A protein surface that mixes leucines with charged side chains asks two things of a binder: cover the greasy patches, and leave the nearby charges either paired or in water. That is the problem at this largely helical site on a Burkholderiales bifunctional 2-keto-4-hydroxyglutarate aldolase/2-keto-3-deoxy-6-phosphogluconate aldolase. All structures and binding outcomes here are computed, not measured.

The target sequence: MKKIDTLHRLRTSRIVAVIRESNPDAAHRTALACIDGGIDCLEIAMTTPCGLDVVESLALLGGGLTIGAGTVLDAPTARSAIQMGASFVASPVVNADVVRMCSRYGVVSMPGTFTPTEVVTALEAGADIVRIFPAASLGPQHLAHLISAFPQAVFMPGGGAGLATLRDWLVPGVIAVAVGADLTTHMGDDYGAVTTRARQLMAAAKETTGRVYLLDNRNRNPGSARSAVSCQP

The starting nanobody: QVQLVESGGGLVQPGGSLRLSCAASGSISSNTLFGWYRQAPGEQRESVASMFNAAFKNYADSVKGRFTISRDNAKNTVALQMNSLKPEDTAVYYCHAKRRRSGETLEYWGQGTQVTVSS

Computed backbone of the complex, before any changes:
Amino acid sequence: MKKIDTLHRLRTSRIVAVIRESNPDAAHRTALACIDGGIDCLEIAMTTPCGLDVVESLALLGGGLTIGAGTVLDAPTARSAIQMGASFVASPVVNADVVRMCSRYGVVSMPGTFTPTEVVTALEAGADIVRIFPAASLGPQHLAHLISAFPQAVFMPGGGAGLATLRDWLVPGVIAVAVGADLTTHMGDDYGAVTTRARQLMAAAKETTGRVYLLDNRNRNPGSARSAVSCQP
Amino acid sequence: QVQLVESGGGLVQPGGSLRLSCAASGSISSNTLFGWYRQAPGEQRESVASMFNAAFKNYADSVKGRFTISRDNAKNTVALQMNSLKPEDTAVYYCHAKRRRSGETLEYWGQGTQVTVSS
Repeated sequence: MKKIDTLHRLRTSRIVAVIRESNPDAAHRTALACIDGGIDCLEIAMTTPCGLDVVESLALLGGGLTIGAGTVLDAPTARSAIQMGASFVASPVVNADVVRMCSRYGVVSMPGTFTPTEVVTALEAGADIVRIFPAASLGPQHLAHLISAFPQAVFMPGGGAGLATLRDWLVPGVIAVAVGADLTTHMGDDYGAVTTRARQLMAAAKETTGRVYLLDNRNRNPGSARSAVSCQP
Repeated sequence: QVQLVESGGGLVQPGGSLRLSCAASGSISSNTLFGWYRQAPGEQRESVASMFNAAFKNYADSVKGRFTISRDNAKNTVALQMNSLKPEDTAVYYCHAKRRRSGETLEYWGQGTQVTVSS
């Protein structure tokens, strides 16, 4: 899958399910529950035992799924995830060697940042998406300031985001929101609850995206702000 | 080259059972996703069930609870146990395999076996 196709899928989905489990069976069950709820972008945290096998099995499943690896801290792990079929690689830090590995293989890179200096470091490394991590500690208003300072950047907040705050995160300049504990860990072994929350997240994301599109005349009118809606859906 | 050969299709009454089997010839790695697809006349081929290993099995909503996919690595076979069959399960059933090799996805299809559910 080409990098541009992965970026289009992320923008269309608006939700990335972050799966971090204590064993690969739980990771598979959680992933399938998210998919049943309509989530089609999944990130397997490499802290999950046998996480690369989970990436491979989900990537082979196909069906319009976009599968990535998260918590990737070095280039060898990035290469292994890419070999297993990851379409994107996410990190909690900016590691230039990880970003370069992704670029070499045409895979979307998502280094994690918190400060303006780290955002610039990610951009200079050639990041496709700038992750904000942990987003809840930063807050949506501070993210709005980062967006204003770096209009060239494409952001994805993660860490502490969930259903209750989704509308605050899905603003112009944000491609998607990474949701972990609110969708998965907080549900324990109740995979029905995971599916229900996944449905709620997808519905809320569609509602929020539609509302922003209809209300933001700046993206349609000459002389108004030429913000994030220049890329038609 | 991998070749897949299905068997076990046939005519069965509603509520009955059938067991489809797929024999794989050639070398099959443990990193292979096996699946069963079906196609009714005039319809698109659809996924019925797939498995990567014992812990990763996926089913179409229309067959959940009635169909079970399994794999016997010693015999190099994949099976589909179909219980509580309905007329809408009537289709040609295809064995399918996918794996990654050198960054590419390789796909293999069987020739299909007919399943007919009719009184």

Residues are numbered sequentially along each chain, without an antibody numbering scheme. Each candidate is made from the best design so far and compared with it.

The first candidate pairs Phe56Thr with Asn58Gly in the binder's CDR2 loop, and it ranks far worse. Phe56 originally rests against the target's His28, Leu32, Ser57 and Leu58, while Asn58 only grazes target Leu32 and Leu61. No reliable pose emerges. Lost nonpolar bulk is a plausible cause, though either mutation could be responsible.

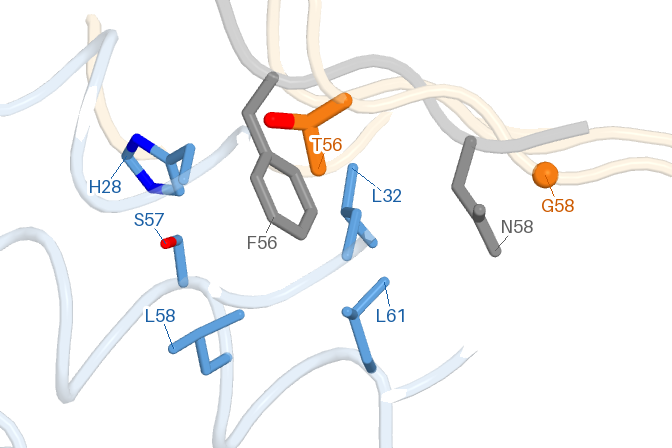
Phe56Thr and Asn58Gly near target His28, Leu32 and Leu61, with old side chains gray, new ones orange and target residues blue. These views use one predicted model apiece and draw its polar contacts as dashes; the text counts only contacts that most of the models share.

Phe56Val alone also ranks far worse and leaves the binder's placement uncertain. Valine is hydrophobic, but it is short and branches next to the backbone, so it probably cannot reach the surface that the ring covers.

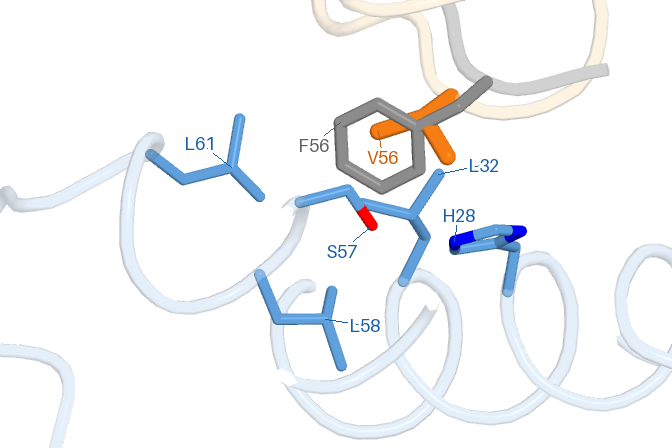
Phe56Val beside target His28, Leu32, Ser57 and Leu58.

With Ala55Phe and Asn58Tyr in CDR2, the candidate ranks about the same. Binder position 55 extends its contact from target Asp25 to Arg29, and Tyr58 settles against target Leu32 and Leu61. The added packing brings no net predicted gain, so neither mutation is kept.

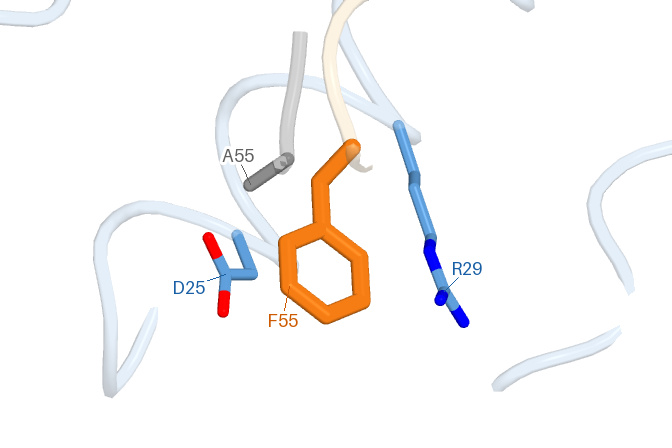
Ala55Phe beside target Asp25 and Arg29.

Combining Phe52Gly and Phe56Leu gives a candidate that ranks far worse, with no trustworthy pose. Binder Phe52 normally lies across the target's Glu56, Ser57 and Leu60, and glycine leaves no side chain to cover them. Both CDR2 rings go at once, however, so their effects cannot be separated.

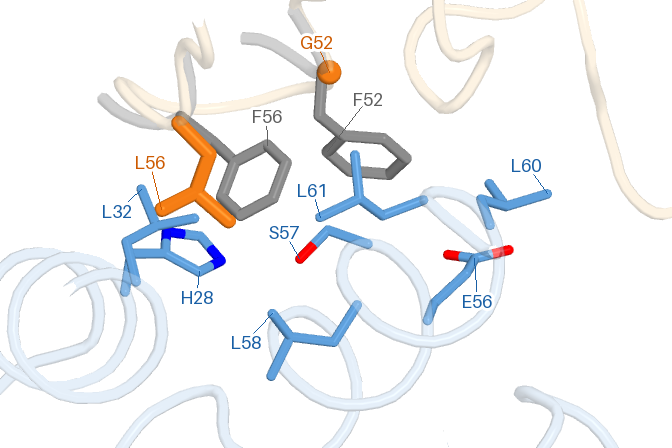
Phe52Gly and Phe56Leu, laid onto the earlier pose, near target His28, Leu32, Ser57 and Leu60.

Phe52Leu ranks level with the starting design. The leucine only brushes target His28 and Ser57, and binder Asn31 loses target Glu56. Meanwhile, binder Leu33 picks up target Leu61 and binder Asn58 packs against target Leu32, which may compensate. Phe52 stays.

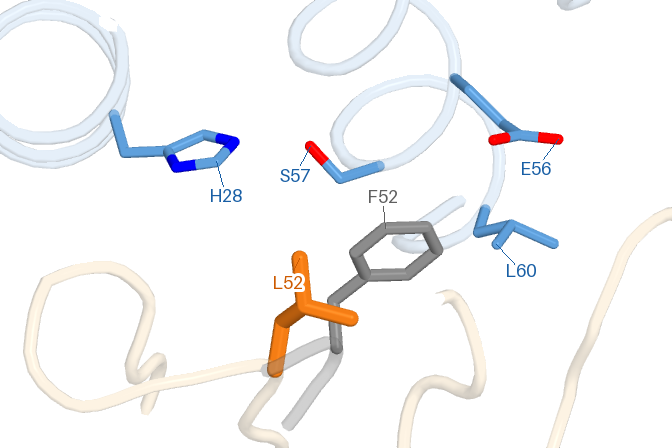
Phe52Leu among target His28, Glu56, Ser57 and Leu60.

The next candidate, Phe56Tyr, ranks far worse. Adding just a hydroxyl leaves the binder without a dependable pose. The space by the target's Leu32 and Leu58 may lack room for that group, or a partner to replace the water it sheds.

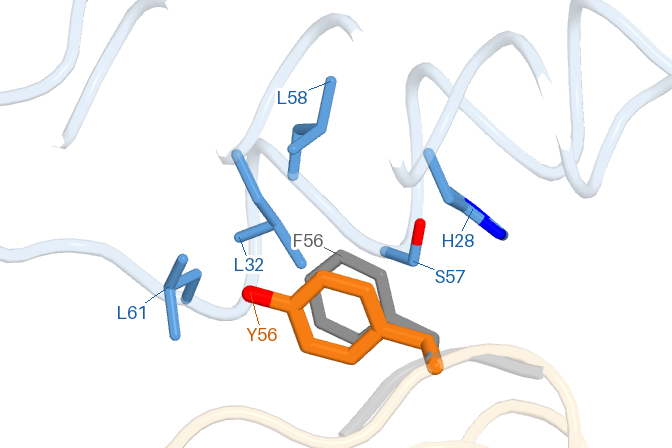
Phe56Tyr, laid onto the earlier pose, beside target His28, Leu32 and Leu58.

Asn31Tyr in CDR1 and Arg99Ile in CDR3 together rank far worse. The original Asn31 sits against target Glu56, and Arg99 makes only glancing contact with target Leu60. Both replacements are more hydrophobic, but without a credible pose the contacts cannot say which does the damage.

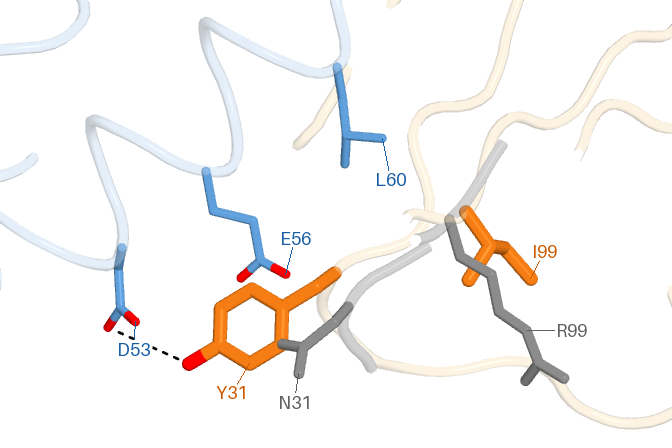
Asn31Tyr and Arg99Ile near target Asp53, Glu56 and Leu60.

Gly103Asn, in CDR3, leaves the ranking essentially unchanged. The glycine has no stable contact, whereas asparagine forms a hydrogen bond with the target's Arg79. An exposed bond like this may simply replace bonds to water, and the mutation is dropped.

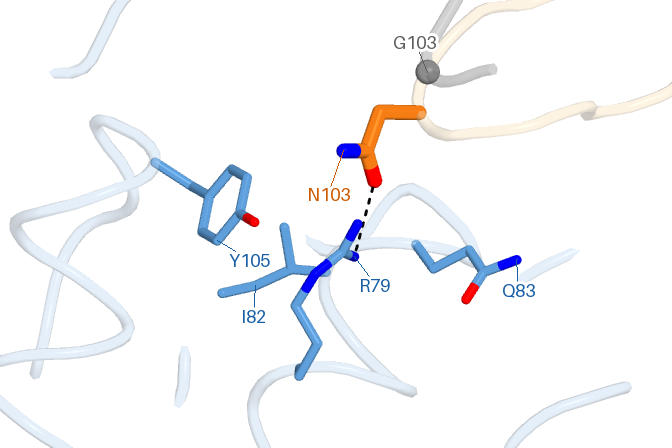
Gly103Asn near target Arg79, Ile82 and Gln83.

A candidate carrying Leu33Ile in CDR1 and Ala55Thr in CDR2 ranks worse. Binder position 33 spreads from target Leu60 to Ser57 and Leu61 as well, and Thr55 adds a hydrogen bond to target Asp25. Yet binder Phe52 loses its contact with target Leu60. That loss may outweigh the gains, though neither mutation is isolated.

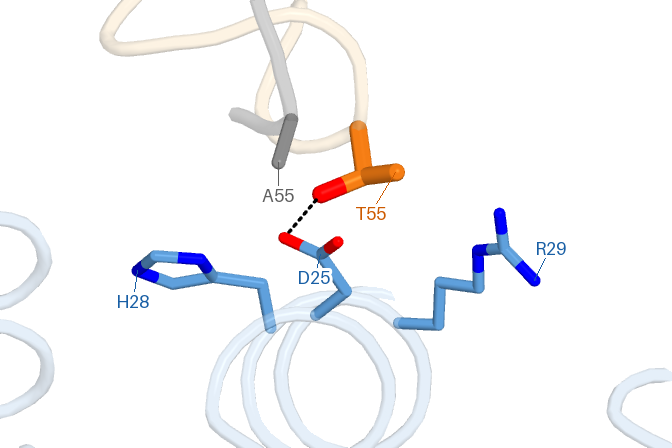
Ala55Thr beside target Asp25, His28 and Arg29.

Arg100Tyr, in CDR3, ranks far worse. The arginine lies along the target's Leu60, Met84 and Gly85 and hydrogen-bonds to the backbone of target Gln83. Tyrosine yields no convincing pose, perhaps because a rigid ring cannot reproduce a flexible chain tipped with hydrogen-bond donors.

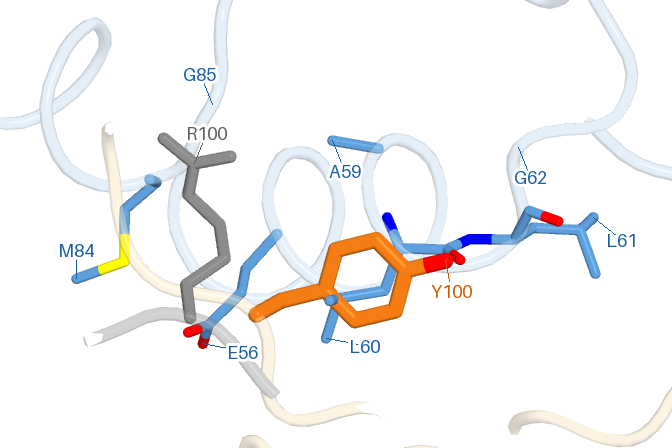
Arg100Tyr, laid onto the earlier pose, near target Leu60, Met84 and Gly85.

Phe56Tyr combined with Lys98Pro ranks far worse, and the pose is again unresolved. Lys98, in the binder's CDR3, packs against target Leu60 and hydrogen-bonds to its backbone. Proline cannot donate such a bond, but Phe56Tyr is already damaging alone, so the proline's cost is unknown.

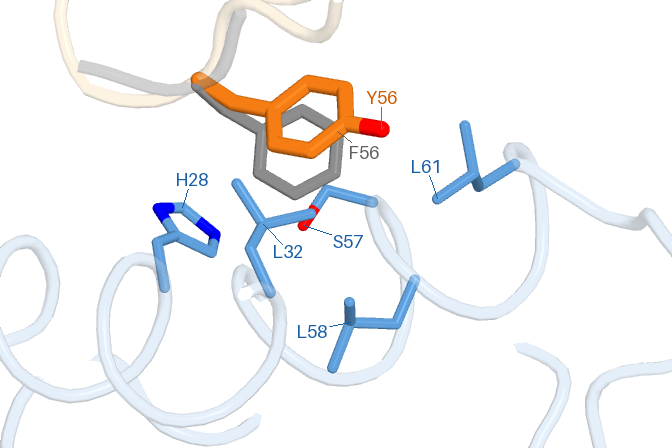
Phe56Tyr, laid onto the earlier pose, near target His28, Ser57 and Leu58.

Phe56Leu combined with Arg99Gln ranks better and becomes the best design so far. Binder Leu56 keeps target His28 but trades Leu32, Ser57 and Leu58 for Pro24, Asp53 and Val54. Gln99, like the arginine, hardly reaches target Leu60. Elsewhere, the binder's Leu33, Phe52 and Asn58 gain the target's Leu61, Asp53 and Leu32, respectively.

Leucine is longer than valine and lacks tyrosine's hydroxyl, which may explain why it fits. The credit belongs to the pair, but the result does cast suspicion on Phe52Gly in the earlier candidate with Leu56.

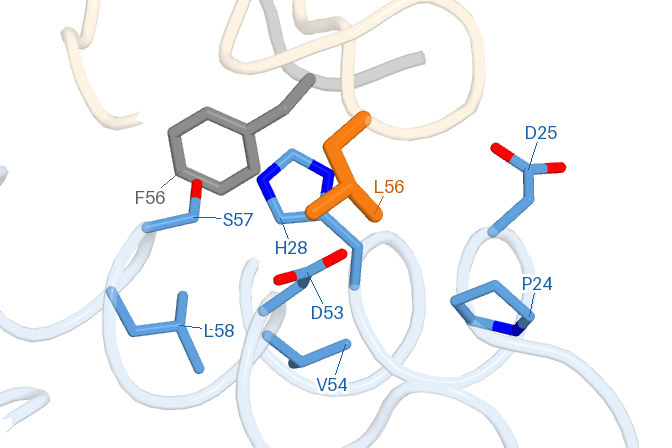
Phe56Leu among target Pro24, His28, Asp53 and Val54.

Adding Asn31Arg in CDR1 and Ala54Glu in CDR2 produces a candidate that ranks better, and both are carried forward. Where Asn31 merely rested against target Glu56, Arg31 forms salt bridges with it and with target Asp53, although binder Leu33 loses target Leu61. Binder position 54 has no stable contact before or after. Charge pairing is the likelier explanation, but Arg31 is never tested alone.

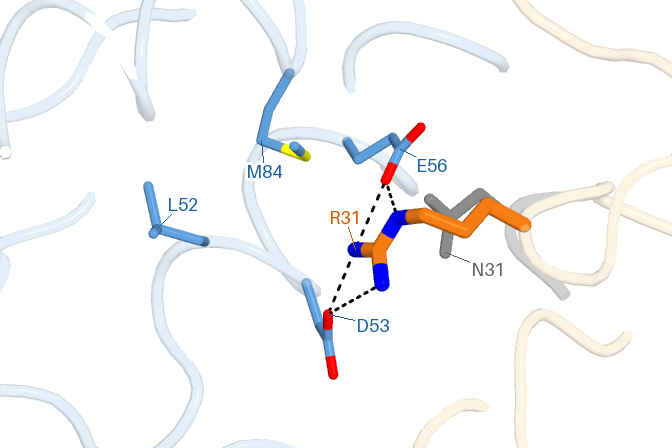
Asn31Arg beside target Asp53 and Glu56.

Phe52Leu, tried in this updated design, ranks far worse. The ring spans the target's Asp53, Glu56, Ser57 and Leu60, while leucine retains only Glu56 and Ser57. Binder Arg31 gains target Met84, apparently too little to compensate. The same mutation was neutral earlier, suggesting that the ring matters more once its neighbors have changed, perhaps because position 56 is now smaller.

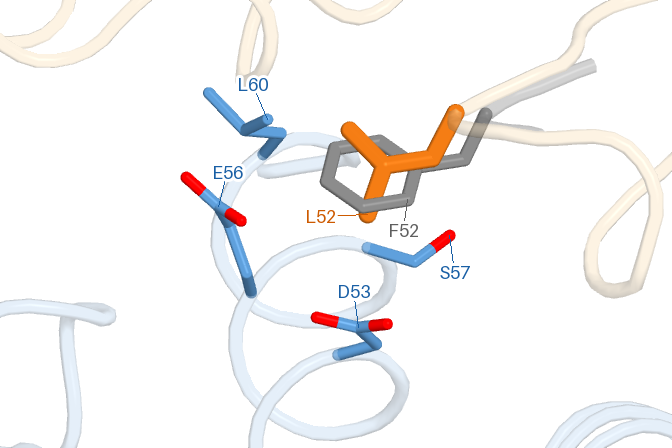
Phe52Leu beside target Asp53, Glu56, Ser57 and Leu60.

Asn58Arg ranks better and joins the best design so far. The asparagine packs against target Leu32 alone, whereas arginine also reaches target Leu61, and binder Leu33 regains Leu61 too. With no salt bridge in evidence, the benefit may come from arginine's long carbon chain covering the leucines. Tyr58 reached both without a net gain, though in a different background and alongside another mutation.

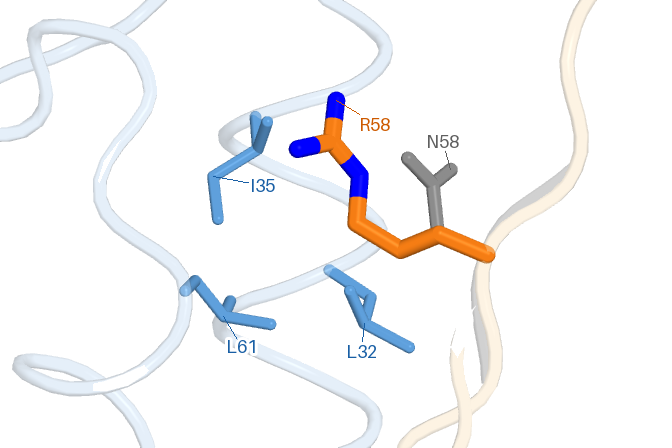
Asn58Arg near target Leu32, Ile35 and Leu61, with the old binder laid onto the new pose.

Arg100Glu ranks far worse. Binder Arg100 by now packs against the target's Glu56, Leu60 and Met84 and hydrogen-bonds to the backbones of Gln83 and Met84. Glutamate keeps only the contact with target Glu56, a like charge. It is also shorter and cannot donate to backbone carbonyls, which probably adds to the penalty.

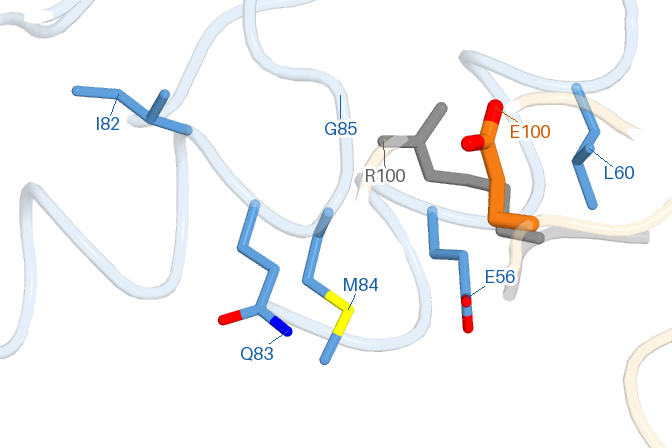
Arg100Glu near target Glu56, Leu60, Gln83 and Met84.

Leu33Glu ranks far worse, with no reliable placement on the target. The binder's leucine nestles against target Leu60 and Leu61, and a carboxylate there would likely give up water without finding a partner.

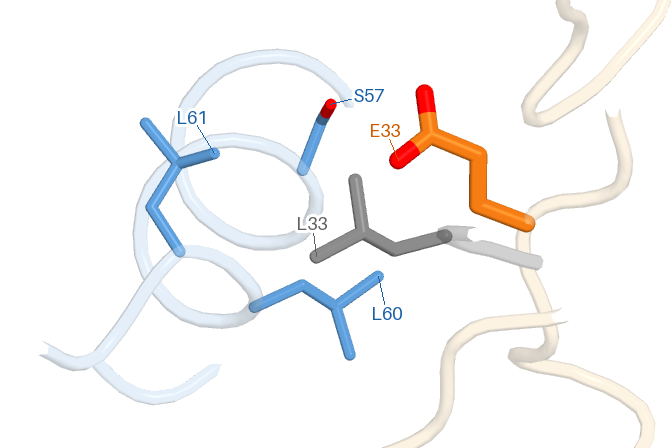
Leu33Glu beside target Ser57, Leu60 and Leu61.

The best design overall carries Asn31Arg, Ala54Glu, Phe56Leu, Asn58Arg and Arg99Gln. It ranks far better than the start, and its predicted interface is confident.

Its sequence: QVQLVESGGGLVQPGGSLRLSCAASGSISSRTLFGWYRQAPGEQRESVASMFNEALKRYADSVKGRFTISRDNAKNTVALQMNSLKPEDTAVYYCHAKQRRSGETLEYWGQGTQVTVSS

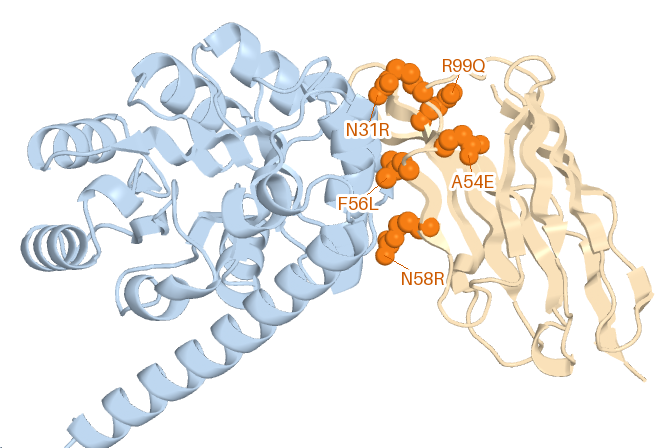
The final complex, with the target pale blue, the binder pale orange and side chains that differ from the start as orange spheres.

For this target, the predictions favor a nonpolar center. Binder Leu33 covers target Leu60 and Leu61, and binder Phe52 covers target Ser57 and Leu60. Binder position 56 needs a sizable hydrophobic side chain, either phenylalanine or the leucine that arrived with Gln99. In the final model, that leucine occupies the original ring's place against target His28, Leu32, Ser57 and Leu58.

Around this center, the predictions favor long, positively charged binder side chains. Arg31 meets the target's acidic Asp53 and Glu56, and Arg58 lies over target Leu32 and Leu61. Lys98 and Arg100 combine packing with hydrogen bonds to the target backbone, at Leu60 and at Gln83 and Met84, respectively.

The binder changes to avoid are valine or tyrosine at 56, an acid at 33, replacing Arg100 with tyrosine or glutamate, and shrinking Phe52 once its neighbors have changed. Extra contacts at binder positions 55 and 103 bring no predicted gain in these candidates, so preserving the central packing comes first.